A nanobody against a bacterial DUF1643 domain-containing protein

Target sequence: MQKNAIFSKDRKYRYILSRIWDETKPMIMIIGLNPSIADEREDDPTIRRCISFSKSWGYGGVYMLNLFAFRATQPSNMFEAMNPIGSENDNFIEIYSKKVDKIVCAWGNHGVYKNRSHYIRENFNNLFYLKMNQSGEPSHPLYLKSDLVLQKWK

Starting nanobody sequence: QVQLVESGGGLVQAGGSLRLSCAASGFTFPIIYMGWYRQAPGKEREFVAAIIYPVGSTYYADSVKGRFTISRDNAKNTVYLQMNSLKPEDTAVYYCAVETPNPRYSGGDPDYWGQGTQVTVSS

Structure prediction before any mutation:
């Protein structure tokens, strides 16, 4: 499996996390809320879950992006950050959206913060989700059932 | 021991106002999100308004923007929904909901729900 990540120079921001296991198959993008501990070498529970889903759907790799590129293990730390989005984050979402078959939205209720959910919905098509919360925001994948299939959002 | 208690519901004429309160108690984790949802008879529960607790940012469903205001009182762990210019279509049971940073419930629907308070707007 090829593992890579793109960080800011100070590594406070993670813009892209990539995992590729079969280059002959298409790639998928999953957009979460914000990055935690995974990097170019180490996985966390979220990316392991995303790999499992992506394999079950027939993809050969996943790009993990986030509404906010600021690295934090707790949401409160992200809310306290001065610039939680990261200066390059929207550019990376735009570039990598053109490299994938589908965009899976999975950021939870806090995705409304700083209008980030609205930004993605306004600027991208071919959006999918696994489960929709009652808020109208797509659920985070970590604790969802393993047999869920992609649902078209837009 | 976790409790969410809504109050302030009632019957009001169209164009009128109501103020809902939600008092939260018994939480062992910090509250990070408090929201209002509503359910009209025969319909699914829908989002109304929310506040991201640490920063105080507020969010509203399109159907209530400009008419409803969510606010908080951190000293009492209480959230308010000021509902102005009420319409018959606002008639519903209104529920308070809370999210904590509990990893088991992160990213889904809110972890904790109140019992609801009835709001009826007559034409």
């Amino acid at each position: 499996m090829q593992k890579n990540a793109i960080f800011s120079k100070d590594r406070k921001y993670r813009y892209i996390l990539s995992r590729i296991w079969d280059e002959t198959k298409p790639m998928i993008m999953i957009i979460g809320l914000n990055p935690s501990i995974a990097d170019e070498r180490e996985d966390d529970p979220t990316i392991r879950r995303c790999i499992s889903f992506s394999k079950s759907w027939g993809y050969g790799g996943v790009y993990m992006l986030n509404l906010f590129a600021f690295r934090a293990t707790q949401p409160s730390n992200m809310f306290e950050a001065m610039n939680p989005i990261g200066s390059e984050n929207d550019n990376f979402i735009e570039i990598y959206s053109k490299k994938v078959d589908k965009i899976v939205c999975a950021w939870g209720n806090h995705g409304v913060y700083k209008n980030r959910s609205h930004y993605i919905r306004e600027n991208f098509n071919n959006l999918f989700y696994l489960k929709m919360n009652q808020s109208g925001e797509p659920s985070h994948p970590l604790y969802l059932k393993s047999d869920l299939v992609l649902q078209k959002w837009k | 021991q976790v409790q969410l208690v809504e109050s302030g519901g009632g019957l009001v004429q169209a164009g009128g106002s109501l103020r809902l309160s939600c008092a939260a108690s018994g939480f062992t984790f910090p509250i990070i999100y408090m929201g209002w949802y509503r359910q009209a008879p025969g319909k699914e529960r829908e989002f109304v308004a929310a506040i991201i607790y640490p920063v105080g940012s507020t969010y509203y469903a399109d159907s209530v923007k400009g008419r409803f205001t969510i606010s908080r009182d951190n000293a009492k762990n209480t959230v308010y929904l000021q509902m102005n210019s009420l319409k018959p279509e606002d008639t519903a049971v209104y529920y308070c909901a809370v999210e904590t940073p509990n990893p088991r419930y992160s990213g889904g629907d809110p972890d904790y729900w109140g019992q609801g308070t009835q709001v009826t707007v007559s034409s």

The site on this DUF1643 domain-containing protein combines helical residues, including Phe79, Asn109 and His110, with loop residues, including Tyr113, Asn133, Gln134 and His140. The nanobody's CDR1 and CDR2 meet the region around Phe79, His110 and Tyr113, its framework meets Gln134 and Ser135, and CDR3 supplies hydrogen bonds. Numbering is sequential along each chain, with no antibody scheme. All structures and changes in binding here are predictions, not measurements. Each trial is compared with the parent sequence, the best design up to that point.

The first trial puts leucine in place of the nanobody's Pro54, which grazes target Phe79, and proline in place of Asp109, which packs on target Asn133 and hydrogen-bonds to Gln134. The calculation strongly disfavors the pair and finds no reliable pose. Proline lacks both a carboxylate and a backbone NH, so lost hydrogen bonding is a plausible cause.

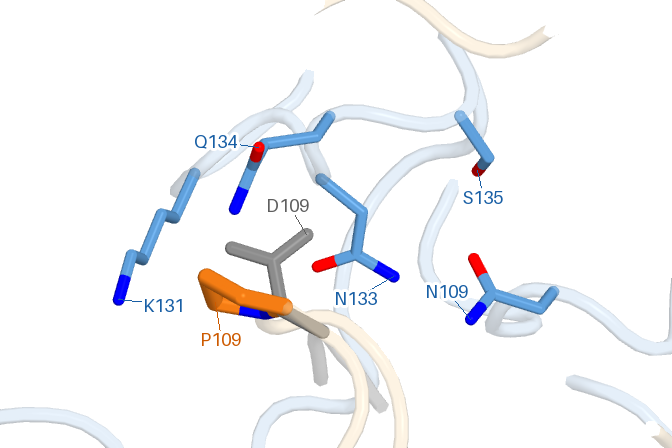
Proline in place of Asp109, overlaid on the parent pose near target Asn133 and Gln134, with the old side chain gray, the new one orange and target residues blue. Each close-up shows one of several predicted models, with close polar atoms joined by dashes; the description keeps to bonds found in a majority of the models.

Next, the nanobody takes tryptophan in place of Arg104, leucine in place of Gly108 and histidine in place of Asp109. The arginine brushes target Tyr143, the glycine backbone bonds to target Asn109 and Asn133, and the aspartate holds Gln134. These mutations are predicted to destabilize the complex severely. No pose is dependable, perhaps because a closely fitted backbone cannot accommodate the bulk.

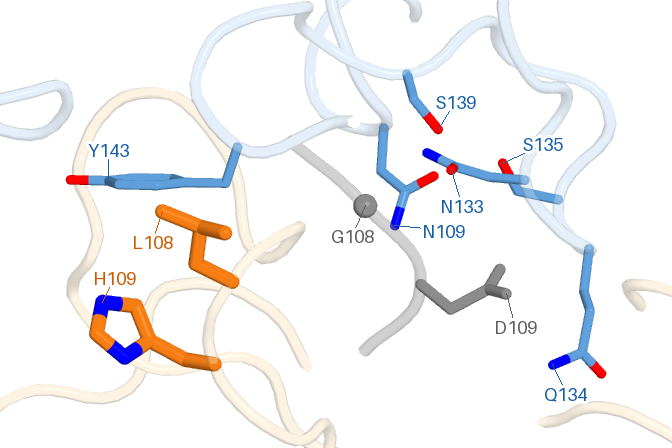
Leucine and histidine in place of Gly108 and Asp109, overlaid on the parent pose near target Asn109, Asn133 and Gln134.

The third trial has arginine in place of Pro101, tyrosine in place of Arg104 and threonine in place of Gly107. The first two lightly touch target Gln74 and Tyr143, respectively, while the glycine backbone bonds to target Asn133 and His140. The variant is strongly disfavored by the calculation, with no clear placement. Branched threonine may distort that backbone.

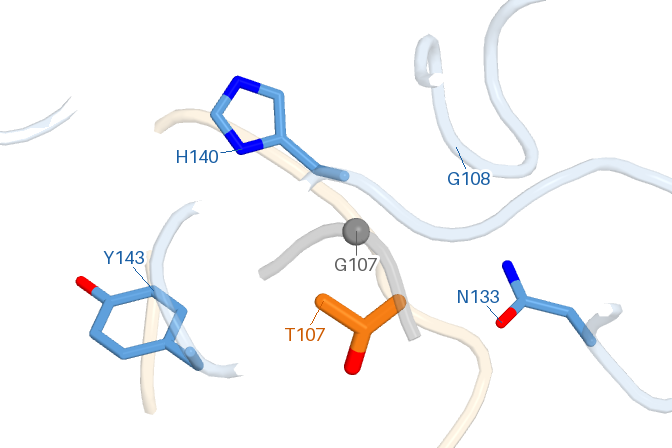
Threonine in place of Gly107, near target Asn133 and His140.

Threonine in place of Ile52, which packs on target Phe79 and Tyr113, comes with glycine in place of Ser106, at the edge of target His140, and histidine in place of the hydrogen-bonded Gly108. A large destabilization is predicted, and the pose becomes uncertain. Reduced hydrophobic packing and a crowded CDR3 could both contribute.

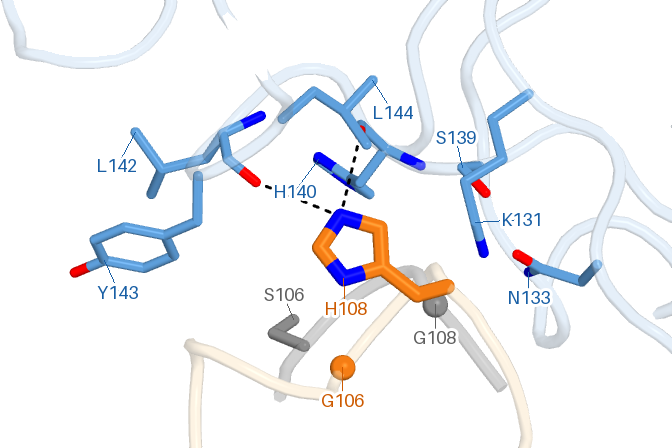
Histidine and glycine in place of Gly108 and Ser106, near target Asn133, Ser139 and His140.

The fifth trial tests asparagine in place of Ser106, again beside target His140, and leucine in place of Asp109, the partner of target Gln134. The calculation heavily disfavors this pair and settles on no pose. Leucine is roughly aspartate's shape but has no side-chain hydrogen bonding to offer, which may matter at this polar spot.

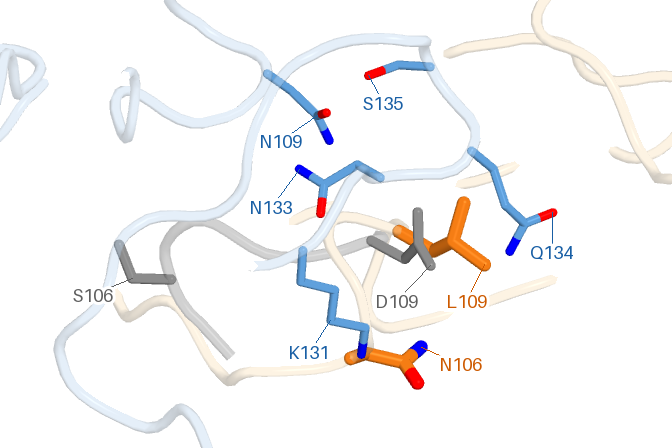
Leucine and asparagine in place of Asp109 and Ser106, overlaid on the parent pose near target Asn133 and Gln134.

Leucine in place of Ile32, which rests on target His110, is then paired with alanine in place of Gly107, which bonds to target Asn133 and His140. The complex is predicted to be greatly destabilized, without a credible pose. Glycine reaches backbone angles that other residues resist, so even a methyl group may be costly, although the leucine could share responsibility.

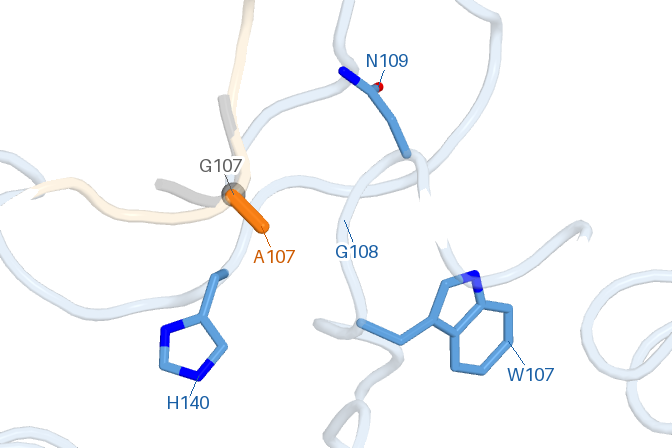
Alanine in place of Gly107, near target Gly108, Asn109 and His140.

In CDR1, the seventh trial puts asparagine in place of Ile31, which has no steady contact, and tryptophan in place of Tyr33, which packs on target Asn109 and His110. The calculation favors the pair, and it becomes the parent sequence. Asn31 meets target Ser76 and Phe79, while Trp33 lies on target Asn109 and Ser135. The broader ring may fill this space better, though the two effects are not separated. Meanwhile, Ile32 leaves target His110, Ile52 leaves target Tyr113, and Asp109 loses its bond to the target Gln134 side chain.

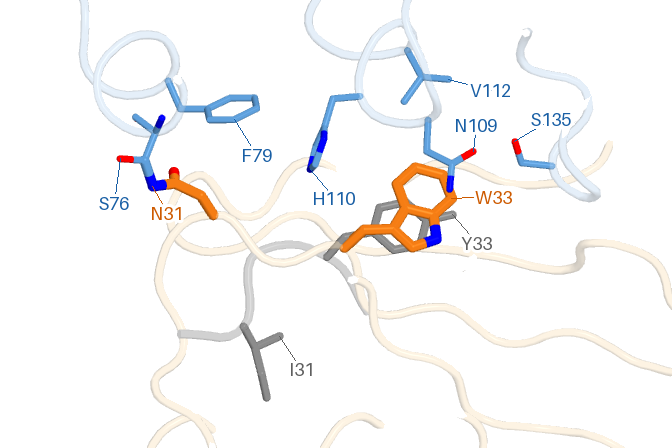
Tryptophan and asparagine in place of Tyr33 and Ile31, near target Ser76, Phe79, Asn109, His110 and Ser135.

The new parent receives asparagine in place of Ser106, serine in place of Gly107 and glutamate in place of Asp109, a stretch touching target His140, Asn133 and Gln134. This is strongly disfavored by the calculation, and no firm pose emerges. Glutamate preserves the charge, suggesting that charge alone cannot make up for altered loop geometry.

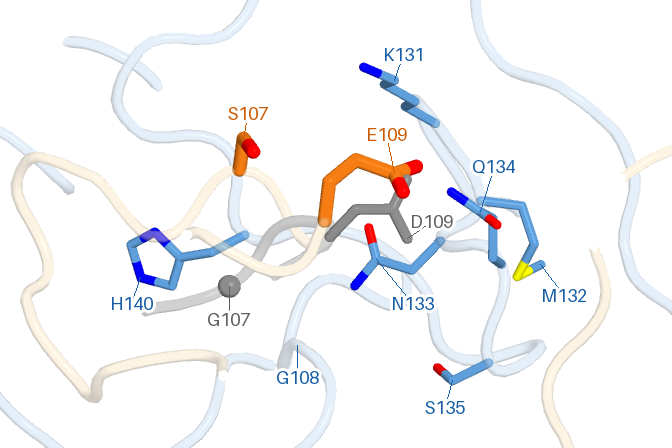
Serine and glutamate in place of Gly107 and Asp109, overlaid on the parent pose near target Asn133, Gln134 and His140.

The ninth trial sets threonine in place of Gly108 and proline in place of Asp109, where the parent bonds to target Asn109, Asn133 and Gln134. Severe destabilization is predicted, with no trustworthy pose. Both replacements restrict the backbone, probably hindering those bonds.

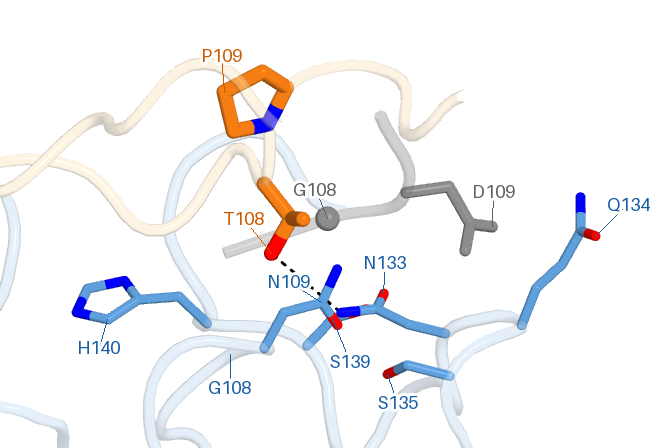
Threonine and proline in place of Gly108 and Asp109, near target Asn109, Asn133 and Gln134.

Isoleucine in place of Trp33, which covers target Asn109 and Ser135, is tried with phenylalanine in place of Pro103, which skims target Gln74 and Pro75. The calculation disfavors them sharply and cannot place the nanobody with confidence. Isoleucine presumably lacks the flat surface that tyrosine and tryptophan provide.

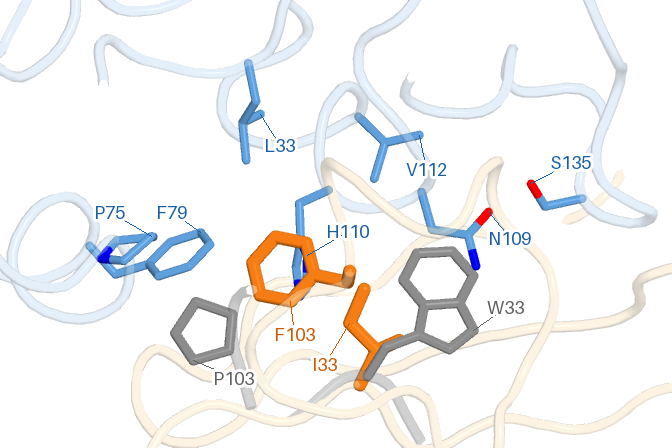
Phenylalanine and isoleucine in place of Pro103 and Trp33, overlaid on the parent pose near target Pro75, Asn109 and His110.

Phenylalanine in place of the lightly engaged Pro103 returns, now with alanine in place of Gly108, the partner of target Asn109 and Asn133. The pair is predicted to destabilize the complex, but a pose survives. Phe103 has no steady contact, and Ala108 only grazes target Asn109, Asn133 and Ser139. Losing the glycine's hydrogen bonds probably outweighs the bonds gained from Asn31 to target His110 and from Asp109 to target Gln134. The surviving pose also points to Ile33 as the greater problem in the preceding trial.

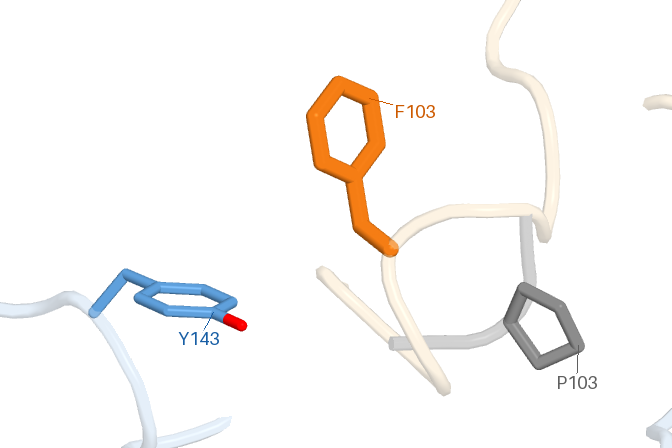
Phenylalanine in place of Pro103, near target Tyr143, with the parent overlaid on the new pose.

The twelfth trial uses leucine in place of Ile52, now against target Phe79 and His110, and asparagine in place of Gly107, still bonded to target Asn133 and His140. It is heavily disfavored by the calculation, leaving the pose unresolved. Asparagine often tolerates glycine-like angles, so space may also be limiting, unless the reshaped side chain at 52 is responsible.

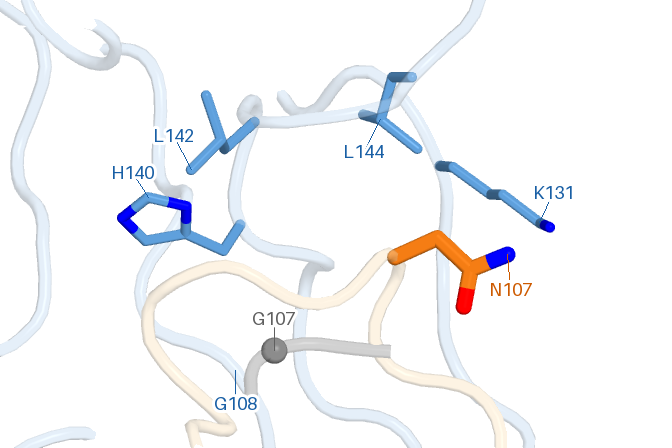
Asparagine in place of Gly107, overlaid on the parent pose near target Gly108, His140 and Leu142.

Glycine in place of Ile52, on target Phe79 and His110, then accompanies asparagine in place of Tyr105, which brushes target Tyr143. The prediction is a large destabilization and no assured pose. Removing the isoleucine side chain likely leaves a gap against the target's rings.

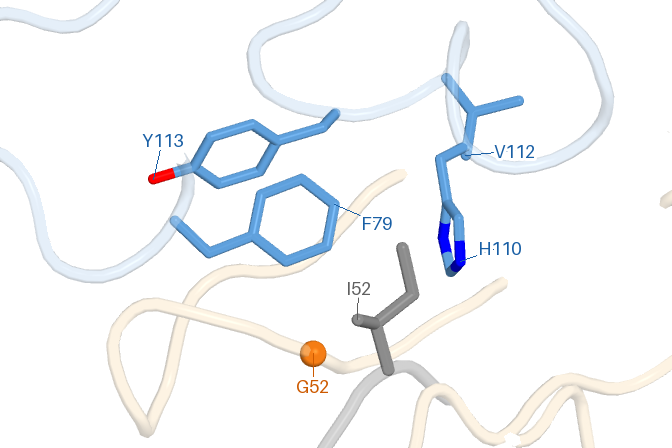
Glycine in place of Ile52, near target Phe79, His110 and Tyr113.

The fourteenth trial introduces proline in place of Ser57, just touching target Tyr113, and leucine in place of Pro103, just touching target Gln74 and Pro75. The calculation disfavors the combination. Pro57 packs on target Tyr113 and Asp109 regains its bond to target Gln134, but Leu103 finds no steady partner and Val55 leaves target Phe79 and Tyr113. Proline may reshape CDR2 at the expense of existing packing.

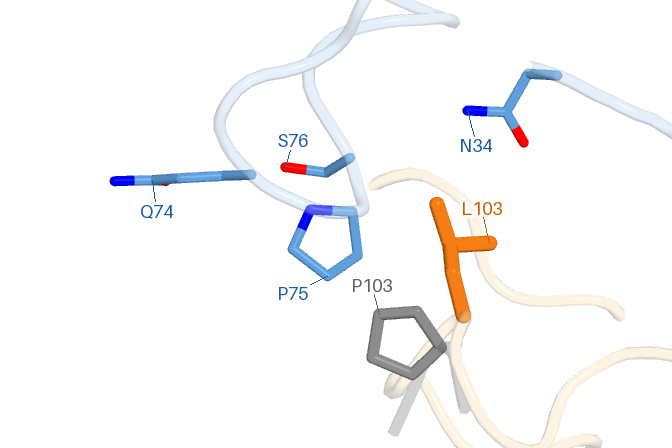
Leucine in place of Pro103, near target Gln74, Pro75 and Ser76.

Next come valine in place of Tyr53, leucine in place of Pro101 and alanine in place of Pro103. Of these, only Pro103 touches the target, faintly, at Gln74 and Pro75. Together they are predicted to stabilize the complex, and all are carried forward. Leu101 packs on target Pro75, Phe79 and His110, while Val53 and Ala103 make no steady contact. Glu99 gains packing on target His110, and Asp109 recovers its bond to target Gln134. Leucine covering a largely nonpolar patch is the likeliest explanation, though removing the prolines may also let CDR3 settle.

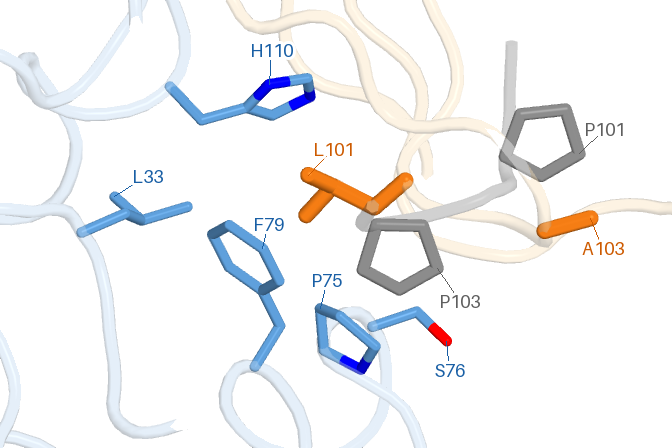
Leucine and alanine in place of Pro101 and Pro103, near target Pro75, Phe79 and His110, with the parent overlaid on the new pose.

This parent is given histidine in place of Tyr59, which packs on target Val112 and bonds to its backbone, and lysine in place of Glu99, which bonds to target Asn109 and packs on His110. The calculation strongly disfavors the variant, and its pose is unreliable. Histidine has less reach than tyrosine, and lysine reverses a charge, so both hydrogen bonds may suffer.

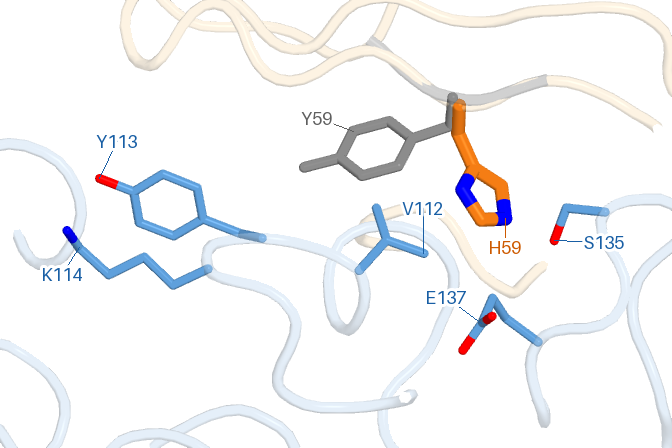
Histidine in place of Tyr59, overlaid on the parent pose near target Val112, Tyr113 and Lys114.

The seventeenth trial has aspartate in place of Asn31, which bonds to the target Ser76 backbone and packs on Phe79, and methionine in place of Tyr59, the partner of target Val112. These are predicted to destabilize the complex greatly, with no convincing pose. Methionine lacks the ring and hydroxyl, and a negative charge may sit poorly beside target Phe79.

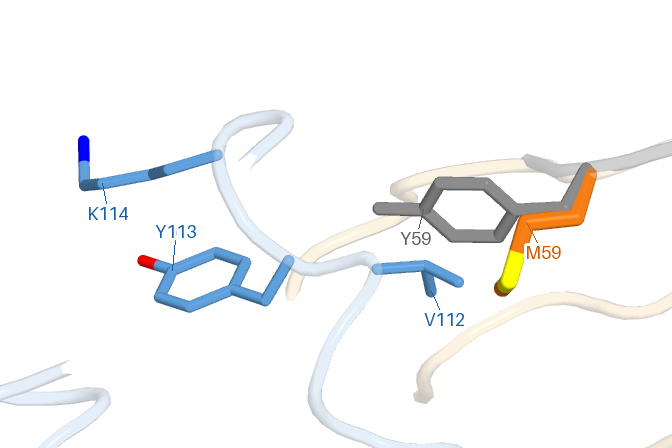
Methionine in place of Tyr59, overlaid on the parent pose near target Val112, Tyr113 and Lys114.

Isoleucine in place of Asn31, again at target Ser76 and Phe79, restores the starting residue, alongside serine in place of Gly56, which has no steady contact. The pair is favored by the calculation and kept. Neither new residue steadily touches the target. Ile32 now packs on and bonds to target His110, and Trp33 shifts from target Ser135 to His110, while Glu99 loses its packing on target His110 and Leu101 leaves target Phe79. CDR1 may seat better, but the contacts do not clearly explain the gain.

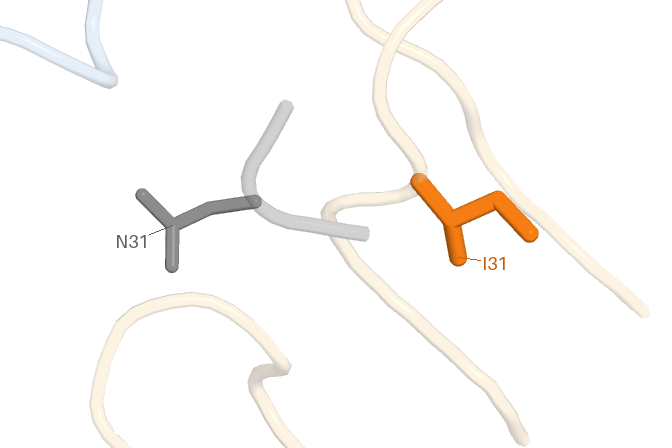
Isoleucine in place of Asn31, with the parent overlaid on the new pose and no target residue close enough to draw.

This is the best design overall, strongly favored over the start by the calculation, with a confidently predicted interface. It carries Trp33, Val53, Ser56, Leu101 and Ala103.

Final sequence: QVQLVESGGGLVQAGGSLRLSCAASGFTFPIIWMGWYRQAPGKEREFVAAIIVPVSSTYYADSVKGRFTISRDNAKNTVYLQMNSLKPEDTAVYYCAVETLNARYSGGDPDYWGQGTQVTVSS

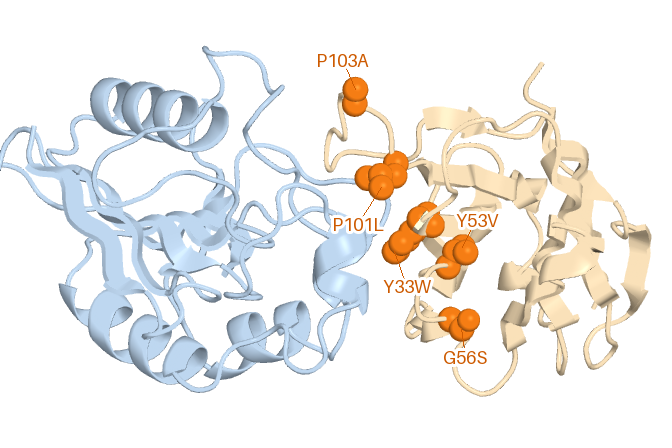
The final complex, with the target pale blue, the nanobody pale orange and side chains that differ from the start as orange spheres.

The predictions favor a binder that keeps Gly107 and Gly108, with their backbones bonded to target Asn109, Asn133 and His140, followed by Asp109 against target Gln134. The nanobody's Tyr37, Arg45 and Trp113 also meet that glutamine. Around target Phe79, His110 and Tyr113, they favor nonpolar packing from Ile32, Ile52 and Val55, with a broad aromatic ring at binder position 33. Leucine suits position 101, although it ends up against target Gln74. Glu99 supplies an acceptor for target Asn109, and Tyr59 a ring for target Val112.

The changes to avoid are side chains at binder positions 107 and 108, replacements for Asp109, Ile52 or Tyr59, charge reversal at 99, loss of the ring at 33 and bulk at 103. Every mutation was tested alongside others, so the firmest of these inferences is the most often repeated: the calculation favors leaving the glycine-glycine-aspartate stretch of CDR3 intact.